The target is the bacterial imidazole glycerol phosphate synthase subunit HisF.

Target sequence: MVVAIDAKKNPGNNSWQVYTHGGRKPIDLDAIDWAKKVEQLGAGEILLTSMDSDGTKDGYDISLNAKVSEAINIPVIASGGAGKLEHMAEVLKKGKADAVLAASIFHFGEYTVSDVKNYLGSAGLPVRPA

Starting minibinder sequence: HNYIEIFAEQDEDDPNIWNVYVMMREDGKPGGLEFIMKVKKEKVDEMVKELRKAVKSVENMDELKDVVLEIWARLR

Predicted starting complex, target first:
Amino acid sequence: MVVAIDAKKNPGNNSWQVYTHGGRKPIDLDAIDWAKKVEQLGAGEILLTSMDSDGTKDGYDISLNAKVSEAINIPVIASGGAGKLEHMAEVLKKGKADAVLAASIFHFGEYTVSDVKNYLGSAGLPVRPA
Amino acid sequence: HNYIEIFAEQDEDDPNIWNVYVMMREDGKPGGLEFIMKVKKEKVDEMVKELRKAVKSVENMDELKDVVLEIWARLR
């Protein structure tokens, strides 16, 4: 069971408010507290979207993803903010996400399979081709 | 037609983790890297096999997301 959490950063502090209805309705819930609660209620995974980063192409919210990932034991799927390959790598590493969704933000000719492998690759590692 | 490429590569920092990549391209349309997912080394071969089988019947991005995330959640 994947539970979606849409989160918007609160002004003046390092916390995030939960939104529903595709990001149109604020709920009086802290996003980290809510992630812990849905884990307790039996969620299998969290799809975590940063409303502040979504659509910007300036990168994922690293702090949000890291804080949620540190607070729970179920996988976190990062969403919102991807504009280039480096953003996806960053949220996996610094944001501690278990998976990343980019939603087809890369245009034809921007990245080949070889480009992705070269950027993210480790020397001498085997590859599972299609 | 949709062209879906699936490959895996050992994580740079943790040799017990593999990163599975899903790339999608449509004829005449831009495409690219859709997912990167961490999976345990012991599960990577099964993950890639299951993904390649399942994506053959995928018709759109919403179906791709559902299929990929379901398989990853089960095997990770």

All structures and outcomes here are computed rather than measured, so real binding may differ.

## Trial 1

The binder's Met37, on its third strand, rests against target Ala99. Would a variant with tyrosine in place of Met37 bind less well than the starting design?

Result: Yes, it is predicted to bind less well. The variant cannot be placed reliably on the target, perhaps because a rigid ring fits poorly where flexible methionine sat. The starting design remains the parent sequence, the best so far and the basis for the next trial.

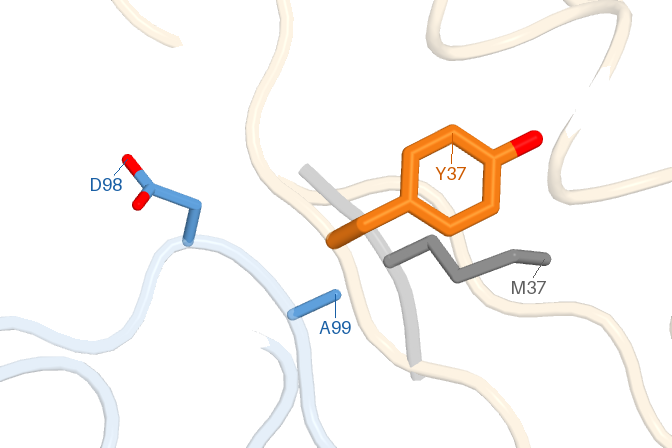
Tyrosine in place of Met37 near target Asp98 and Ala99, with the old side chain gray, the new one orange and target residues blue. The close-ups each come from a single predicted structure, whose polar contacts are dashed; the discussion ignores those that don't recur across predictions.

## Trial 2

Binder Lys29 grazes target Phe108, Asp45 forms a salt bridge with Arg128, Arg52 meets Pro129 and Ala130, and Lys65 lies against Leu101. How does affinity change with arginine in place of Lys29, glutamate in place of Asp45, alanine in place of Arg52 and glycine in place of Lys65?

Result: Predicted affinity falls sharply, and no dependable complex emerges. Shortening positions 52 and 65 may remove contacts, and glycine may loosen the second helix.

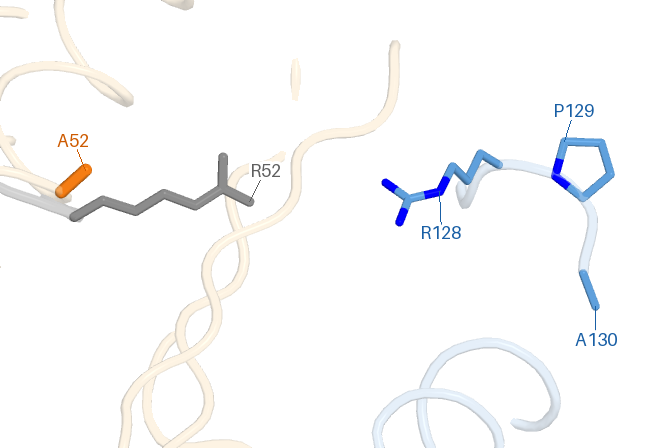
Alanine in place of Arg52, with target Arg128, Pro129 and Ala130.

## Trial 3

Binder Ala8 pairs its backbone with target Arg128, Gln10 skims Leu125 and Pro126, and Leu33 touches Met88, Phe106 and Val116. Binder Arg25 has no lasting contact. Does binding get worse or better with serine in place of Ala8, proline in place of Gln10, leucine in place of Arg25 and methionine in place of Leu33?

Result: Neither, by the prediction, so the parent sequence stays. Binder Met33 lies against target Leu101 and Gly32 gains a backbone hydrogen bond with Ser104, while Met23 leaves Val113. Gains and losses may cancel.

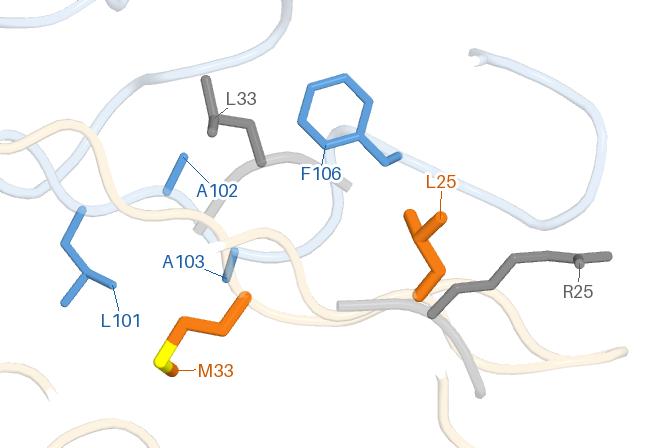
Methionine in place of Leu33 and leucine in place of Arg25 near target Leu101 and Phe106, with the old binder overlaid on the new pose.

## Trial 4

Binder Phe35 touches target Leu101, Ile36 nestles against Met88 and Leu92 while pairing with Val100, and Arg76 meets Pro75. Do valine in place of Phe35, tryptophan in place of Ile36 and valine in place of Arg76 disrupt association?

Result: Yes, modelled association is disrupted, and the new contacts are uncertain. Tryptophan may be too bulky at position 36, though the other mutations could contribute.

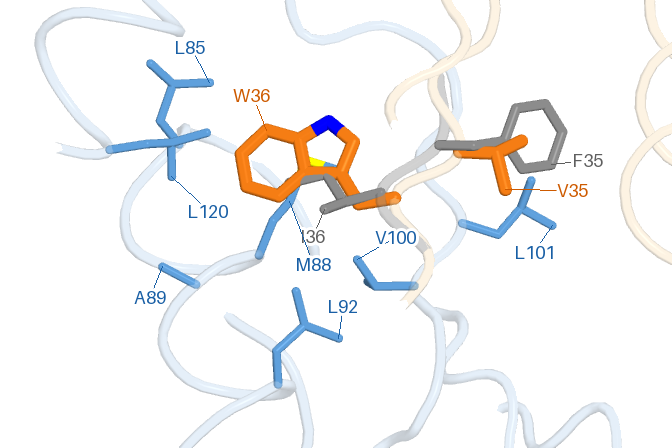
Tryptophan in place of Ile36 and valine in place of Phe35, with target Met88, Leu92, Val100 and Leu101.

## Trial 5

Binder Glu5 touches target Val113, Ala8 pairs with Arg128, Pro30 meets His107 and Phe108, and Trp72 covers Pro75, Ile77, Asp98 and Ala99. What is the effect of valine in place of Glu5, serine in place of Ala8, methionine in place of Pro30 and histidine in place of Trp72?

Result: Unfavourable: predicted binding suffers, with no trustworthy placement. One possible cause is that the smaller, more polar histidine cannot cover tryptophan's largely nonpolar patch.

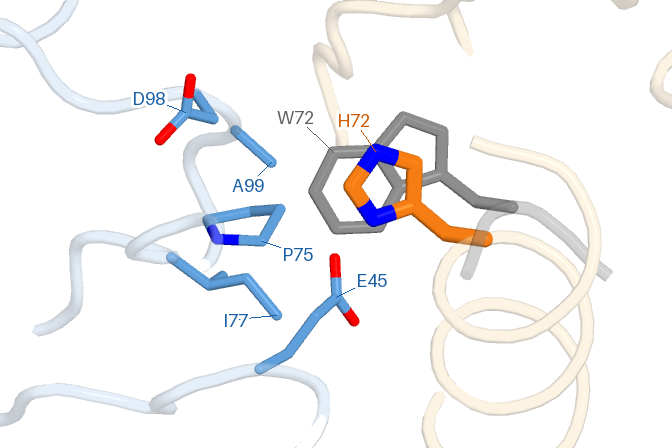
Histidine in place of Trp72, with target Pro75, Ile77, Asp98 and Ala99.

## Trial 6

Val44, in the binder's first helix, only brushes target Arg128. Would a variant with aspartate in place of Val44 bind less well than the parent sequence?

Result: Yes, far less well in the prediction, which leaves the binder's position unresolved. So slight a contact does not explain this; the charge may instead disturb the binder's own fold.

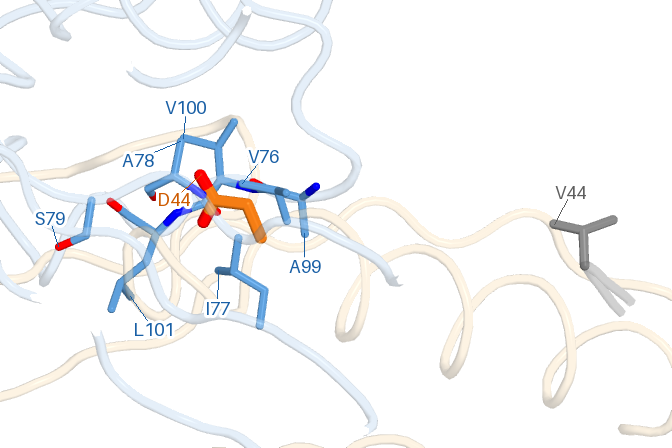
Aspartate in place of Val44, overlaid on the earlier design's pose, with target Val76 to Ser79 and Ala99 to Leu101.

## Trial 7

Binder Asp13 forms a salt bridge with target Lys93, Ile36 sits against Met88 and Leu92, and Arg52 reaches Pro129 and Ala130. What happens to affinity with leucine in place of Asp13, phenylalanine in place of Ile36 and lysine in place of Arg52?

Result: Predicted affinity falls steeply, and the arrangement is too uncertain to read. Leucine cannot keep the salt bridge, and an aromatic ring may again crowd position 36.

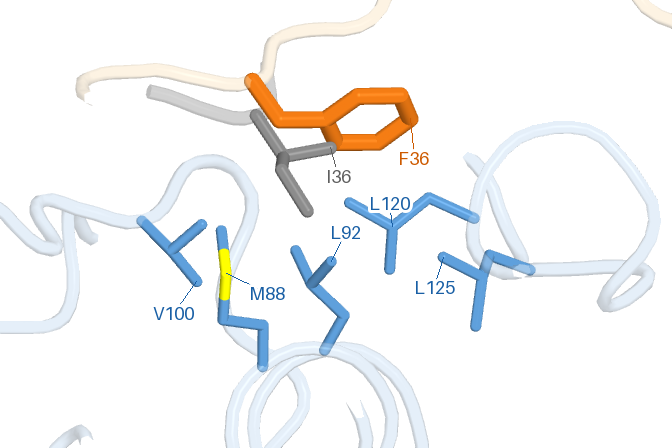
Phenylalanine in place of Ile36, with target Met88, Leu92, Val100 and Leu120.

## Trial 8

Leu33, in a binder loop, touches target Met88, Phe106 and Val116, while Ala73, in the second helix, grazes target Glu45. Is binding worse or better with methionine in place of Leu33 and glycine in place of Ala73?

Result: Better, by the prediction, and both mutations enter the parent sequence. Binder Met33 lies against target Leu101, Gly73 still grazes Glu45, and Met23 leaves Val113. The loop may settle more comfortably, but Met33 brought no net gain with different companions in trial 3, so neither mutation earns sole credit.

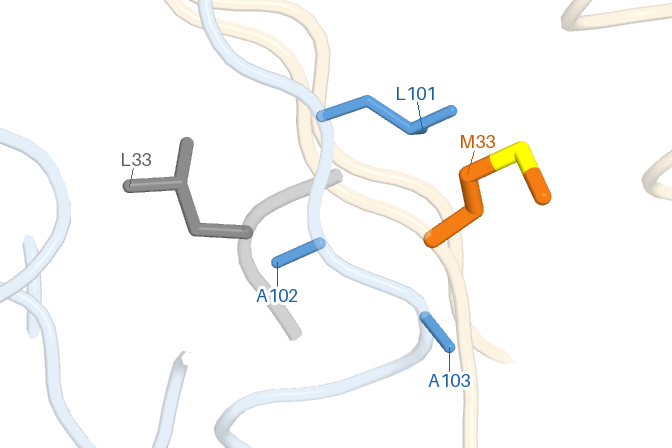
Methionine in place of Leu33 near target Leu101, Ala102 and Ala103, with the old binder overlaid on the new pose.

## Trial 9

Glu34, on the binder's third strand, now contacts target Met88, Ser104, Ile105 and Phe106 and pairs its backbone with Ala102. Does methionine in place of Glu34 disrupt association?

Result: No, predicted association is promoted, and the mutation is carried forward. Met34 keeps the backbone pairing and reaches target Leu85, Met88, Phe106 and Val116. This hydrophobic pocket probably prefers a flexible nonpolar chain to a charge that is costly to remove from water.

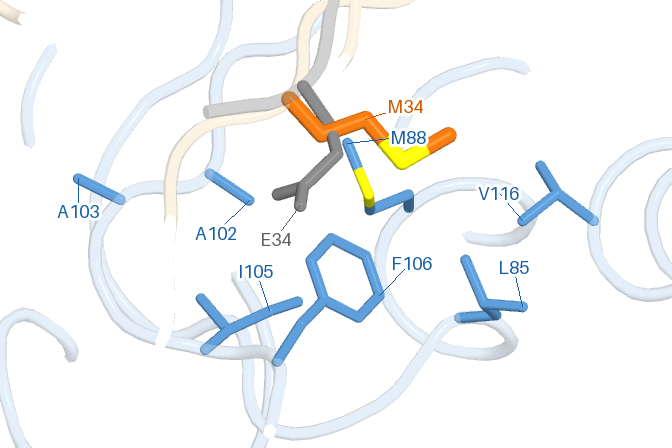
Methionine in place of Glu34, with target Leu85, Met88, Phe106 and Val116.

## Trial 10

Arg52, in the binder's first helix, leans on target Ala130. How does methionine in place of Arg52 affect binding?

Result: Unfavourably: computed binding suffers. Met52 makes no lasting contact, and binder Phe7 and Tyr21 both lose target Val116, suggesting that the effect spreads beyond the helix.

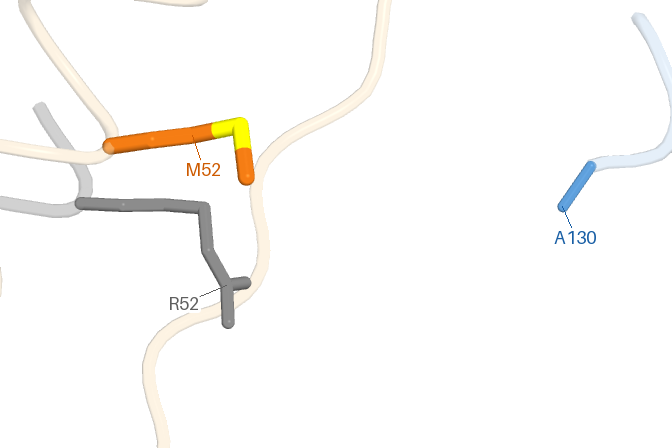
Methionine in place of Arg52, with target Ala130.

## Trial 11

Binder Phe7 touches target Val113, Val116 and Lys117, Tyr21 meets Val116 and Leu120, and Arg25 lies against Phe108. Binder Met61 has no regular target partner. Would tryptophan in place of Phe7, asparagine in place of Tyr21, leucine in place of Arg25 and histidine in place of Met61 weaken binding?

Result: No, the variant is predicted to bind better and becomes the parent sequence. Binder Trp7 covers target Val116, Lys117 and Leu120, Asn21 just brushes Leu120, Leu25 meets Phe106, and Glu5 gains Lys117. Shrinking position 21 may make room for tryptophan on the neighbouring strand, although no mutation is tested alone.

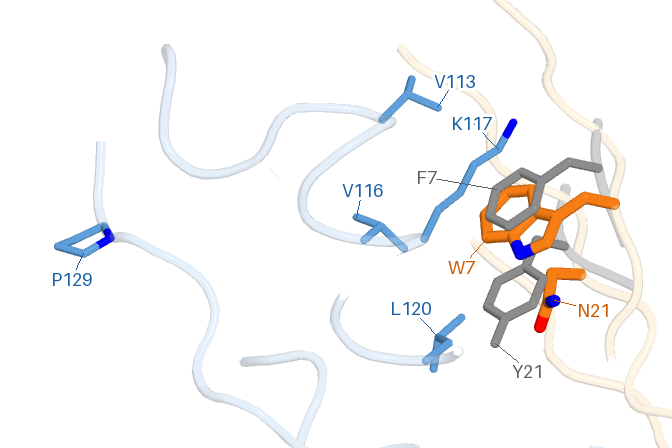
Tryptophan in place of Phe7 and asparagine in place of Tyr21, with target Val116, Lys117 and Leu120.

## Trial 12

Binder Phe35 rests on target Leu101, while Val44 and Lys53 in the first helix make no persistent contact. How does affinity respond to leucine in place of Phe35, alanine in place of Val44 and glutamate in place of Lys53?

Result: Predicted affinity rises, and all three join the parent sequence. Binder Leu35 keeps target Leu101, Leu25 trades Phe106 for Val113, and Pro30 gains Thr112 and Val113, while Met23 loses Phe106 and Gly32 loses Ser104. The mutated residues' contacts do not explain the gain, which may come from this repacking.

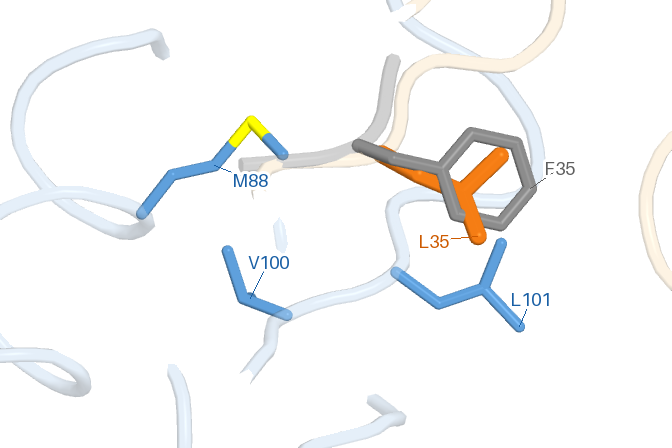
Leucine in place of Phe35, with target Met88, Val100 and Leu101.

## Trial 13

Binder Trp7 covers target Val116, Lys117 and Leu120, Met34 contacts Leu85, Met88 and Ile105, and Arg76 hydrogen-bonds to Gly44 and forms a salt bridge with Glu45. Binder Arg52 now lacks a stable contact. Does binding worsen or improve with aspartate in place of Trp7, valine in place of Met34, lysine in place of Arg52 and tyrosine in place of Arg76?

Result: It is expected to worsen greatly. Binder Asp7 only skims target Lys117 and Val127, Val34 touches Met88 and Phe106, Lys52 approaches the like-charged Arg128, and Tyr76 bonds to Asp98 instead. Lost hydrophobic cover and poorer charge pairing probably combine.

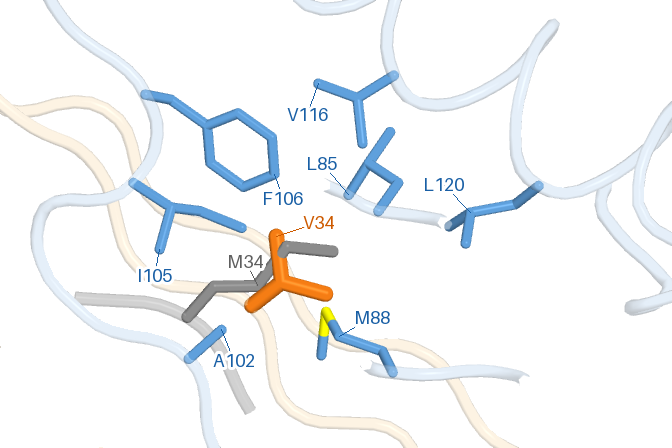
Valine in place of Met34, with target Leu85, Met88, Ile105 and Phe106.

## Trial 14

Binder Glu5 touches target Val113 and forms a salt bridge with Lys117, Asn21 grazes Leu120, and Met33 lies on Leu101 and Ala103. Binder Asp45 no longer holds a contact. Do phenylalanine in place of Glu5, methionine in place of Asn21, leucine in place of Met33 and methionine in place of Asp45 disrupt association?

Result: Yes, predicted association is severely disrupted. Leu33 keeps the same partners, but the other new side chains find none, and contacts shuffle elsewhere. Losing the salt bridge is a plausible contributor.

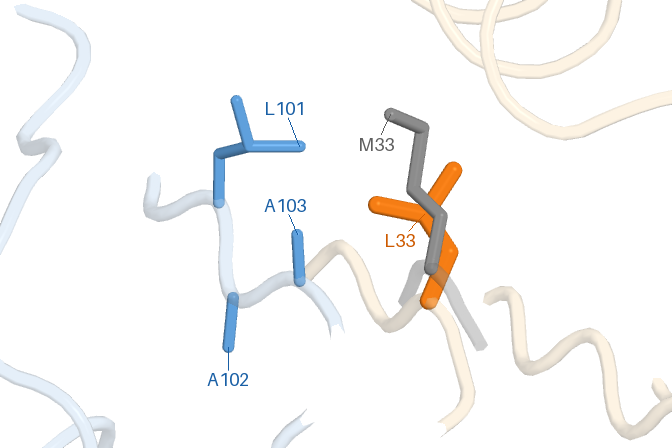
Leucine in place of Met33, with target Leu101, Ala102 and Ala103.

## Trial 15

Binder Met34 contacts target Leu85, Met88 and Ile105, and Arg76 engages Gly44, Glu45 and Pro75. Binder Asp45 has no settled partner. What is the effect of valine in place of Met34, tyrosine in place of Asp45 and tyrosine in place of Arg76?

Result: Unfavourable: modelled binding suffers. Binder Val34 gains target Phe106 but loses Leu85 and Ile105, Tyr76 exchanges the salt bridge for a hydrogen bond to Asp98, and Tyr45 adds no contact. The drop is milder than in trial 13, suggesting that the mutations at positions 7 or 52 did further harm there.

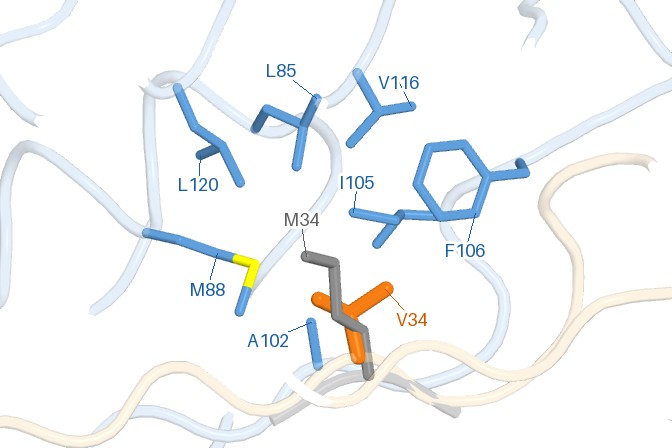
Valine in place of Met34, with target Leu85, Met88, Ala102 and Ile105.

## Trial 16

Binder Asp13 and Arg76 form salt bridges with target Lys93 and Glu45 respectively, and Leu35 rests on target Leu101. Would a variant with glycine in place of Asp13, histidine in place of Leu35 and glutamine in place of Arg76 bind less well?

Result: Yes, it is predicted to bind far less well. Binder His35 keeps target Leu101 and Gln76 keeps Pro75, but the salt bridges vanish, Met33 leaves Leu101, and Gly32 and Met34 lose Ile105. The missing charge pairs probably account for part of the decline.

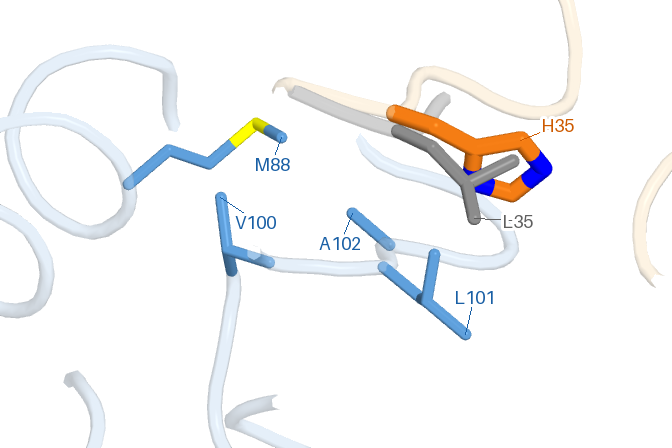
Histidine in place of Leu35, with target Met88, Val100, Leu101 and Ala102.

## Trial 17

Binder Met34 sits among target Leu85, Met88 and Ile105, its backbone paired with Ala102. How does affinity change with glutamate in place of Met34?

Result: Predicted affinity falls sharply. Binder Glu34 retains only target Met88 and the backbone pairing, while Trp7 loses Val116, Glu9 loses Leu120 and Gly32 loses Ile105. This lone reversal of trial 9 supports the idea that the pocket disfavours a negative charge.

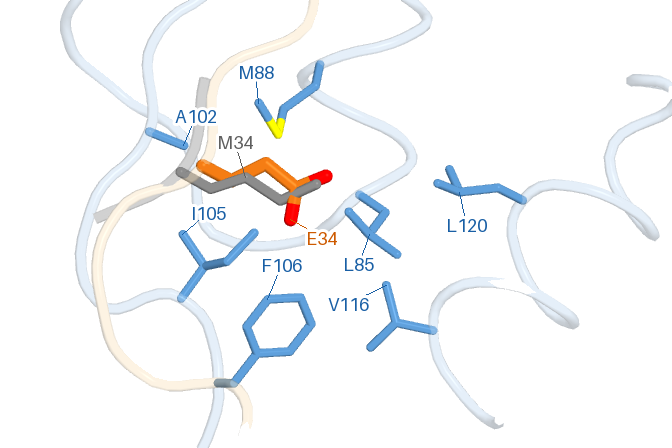
Glutamate in place of Met34, with target Leu85, Met88, Ala102 and Ile105.

## Trial 18

Binder Met34 occupies the pocket at target Leu85, Met88 and Ile105, while Arg52 makes no consistent contact. Is binding worse or better with glutamate in place of Met34 and glutamine in place of Arg52?

Result: Much worse, by the prediction. The binder shifts, its Glu34 again loses target Leu85 and Ile105, and its Gln52 scarcely reaches Ala130. New hydrogen bonds to target Gly121 and Ala97 apparently cannot offset a charge at the pocket.

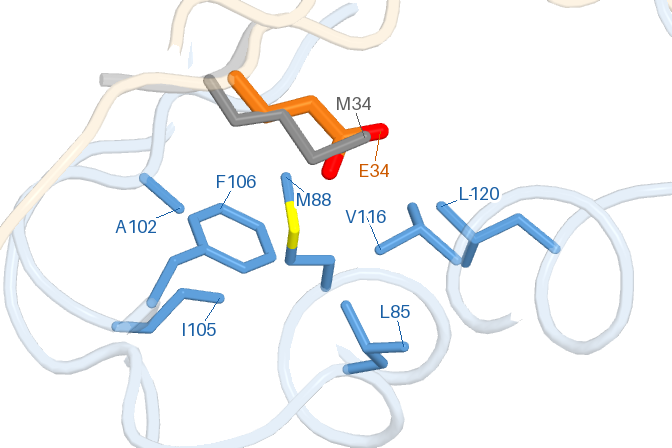
Glutamate in place of Met34, with target Leu85, Met88, Ile105 and Phe106.

## Trial 19

Binder Glu5 touches target Val113 and pairs its charge with Lys117, while Lys29 brushes Tyr111. Do phenylalanine in place of Glu5 and alanine in place of Lys29 disrupt association?

Result: Yes, computed association is disrupted. The binder moves: its Phe5 meets target Val116, Lys117, Leu120 and Val127, but Ala29 has no lasting partner, Met23 loses Val113, and Pro30 loses Thr112 and Val113. The ring's packing seems not to repay these losses and the missing salt bridge.

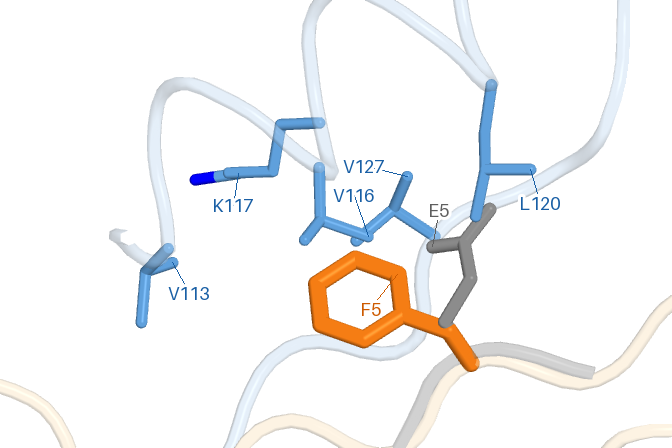
Phenylalanine in place of Glu5 near target Val113, Val116, Lys117, Leu120 and Val127, with the old binder overlaid on the new pose.

## Which design is best overall?

The design from trial 12 is best, with far better predicted binding than the start and a confidently modelled interface. It carries Trp7, Asn21, Leu25, Met33, Met34, Leu35, Ala44, Glu53, His61 and Gly73, accumulated in trials 8, 9, 11 and 12.

Final sequence: HNYIEIWAEQDEDDPNIWNVNVMMLEDGKPGGMMLIMKVKKEKADEMVKELREAVKSVENHDELKDVVLEIWGRLR

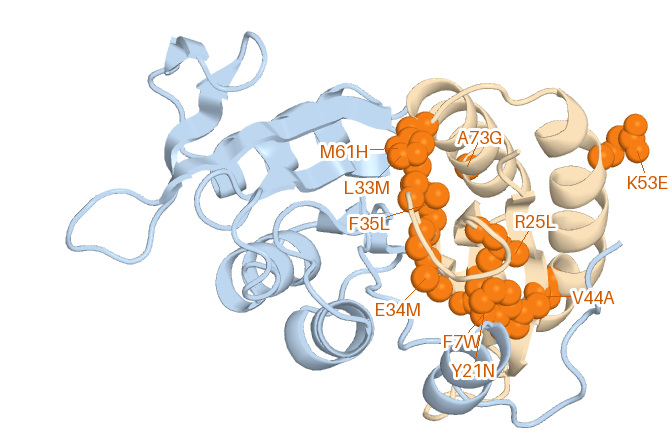
The final complex, with the target pale blue, the binder pale orange and side chains that differ from the start as orange spheres.

## What does this target want from a binder?

The predictions favour a binder strand whose positions 34, 36 and 38 pair their backbones with target Ala102, Val100 and Asp98. The clearest side-chain preference is for long, nonpolar methionine at 34, reaching target Leu85, Met88 and Ile105. Around it, the best design has nonaromatic hydrophobic residues: Met33, Leu35, Ile36 and Met37.

Large rings appear better suited to the flanks, where binder Trp7 covers target Val116, Lys117 and Leu120, and Trp72 covers Pro75, Ile77 and Ala99. Binder Glu5, Asp13 and Arg76 supply charges opposite to target Lys117, Lys93 and Glu45. These preferences are less certain because they come from grouped mutations.

Single mutations argue against glutamate at binder position 34, tyrosine at 37, aspartate at 44 and methionine at 52. Grouped ones also caution against valine at 34, aromatic residues at 5 or 36, and removing the salt bridges. The predictions favour hydrophobic side chains sized to their sites, with the surrounding charge pairs kept intact.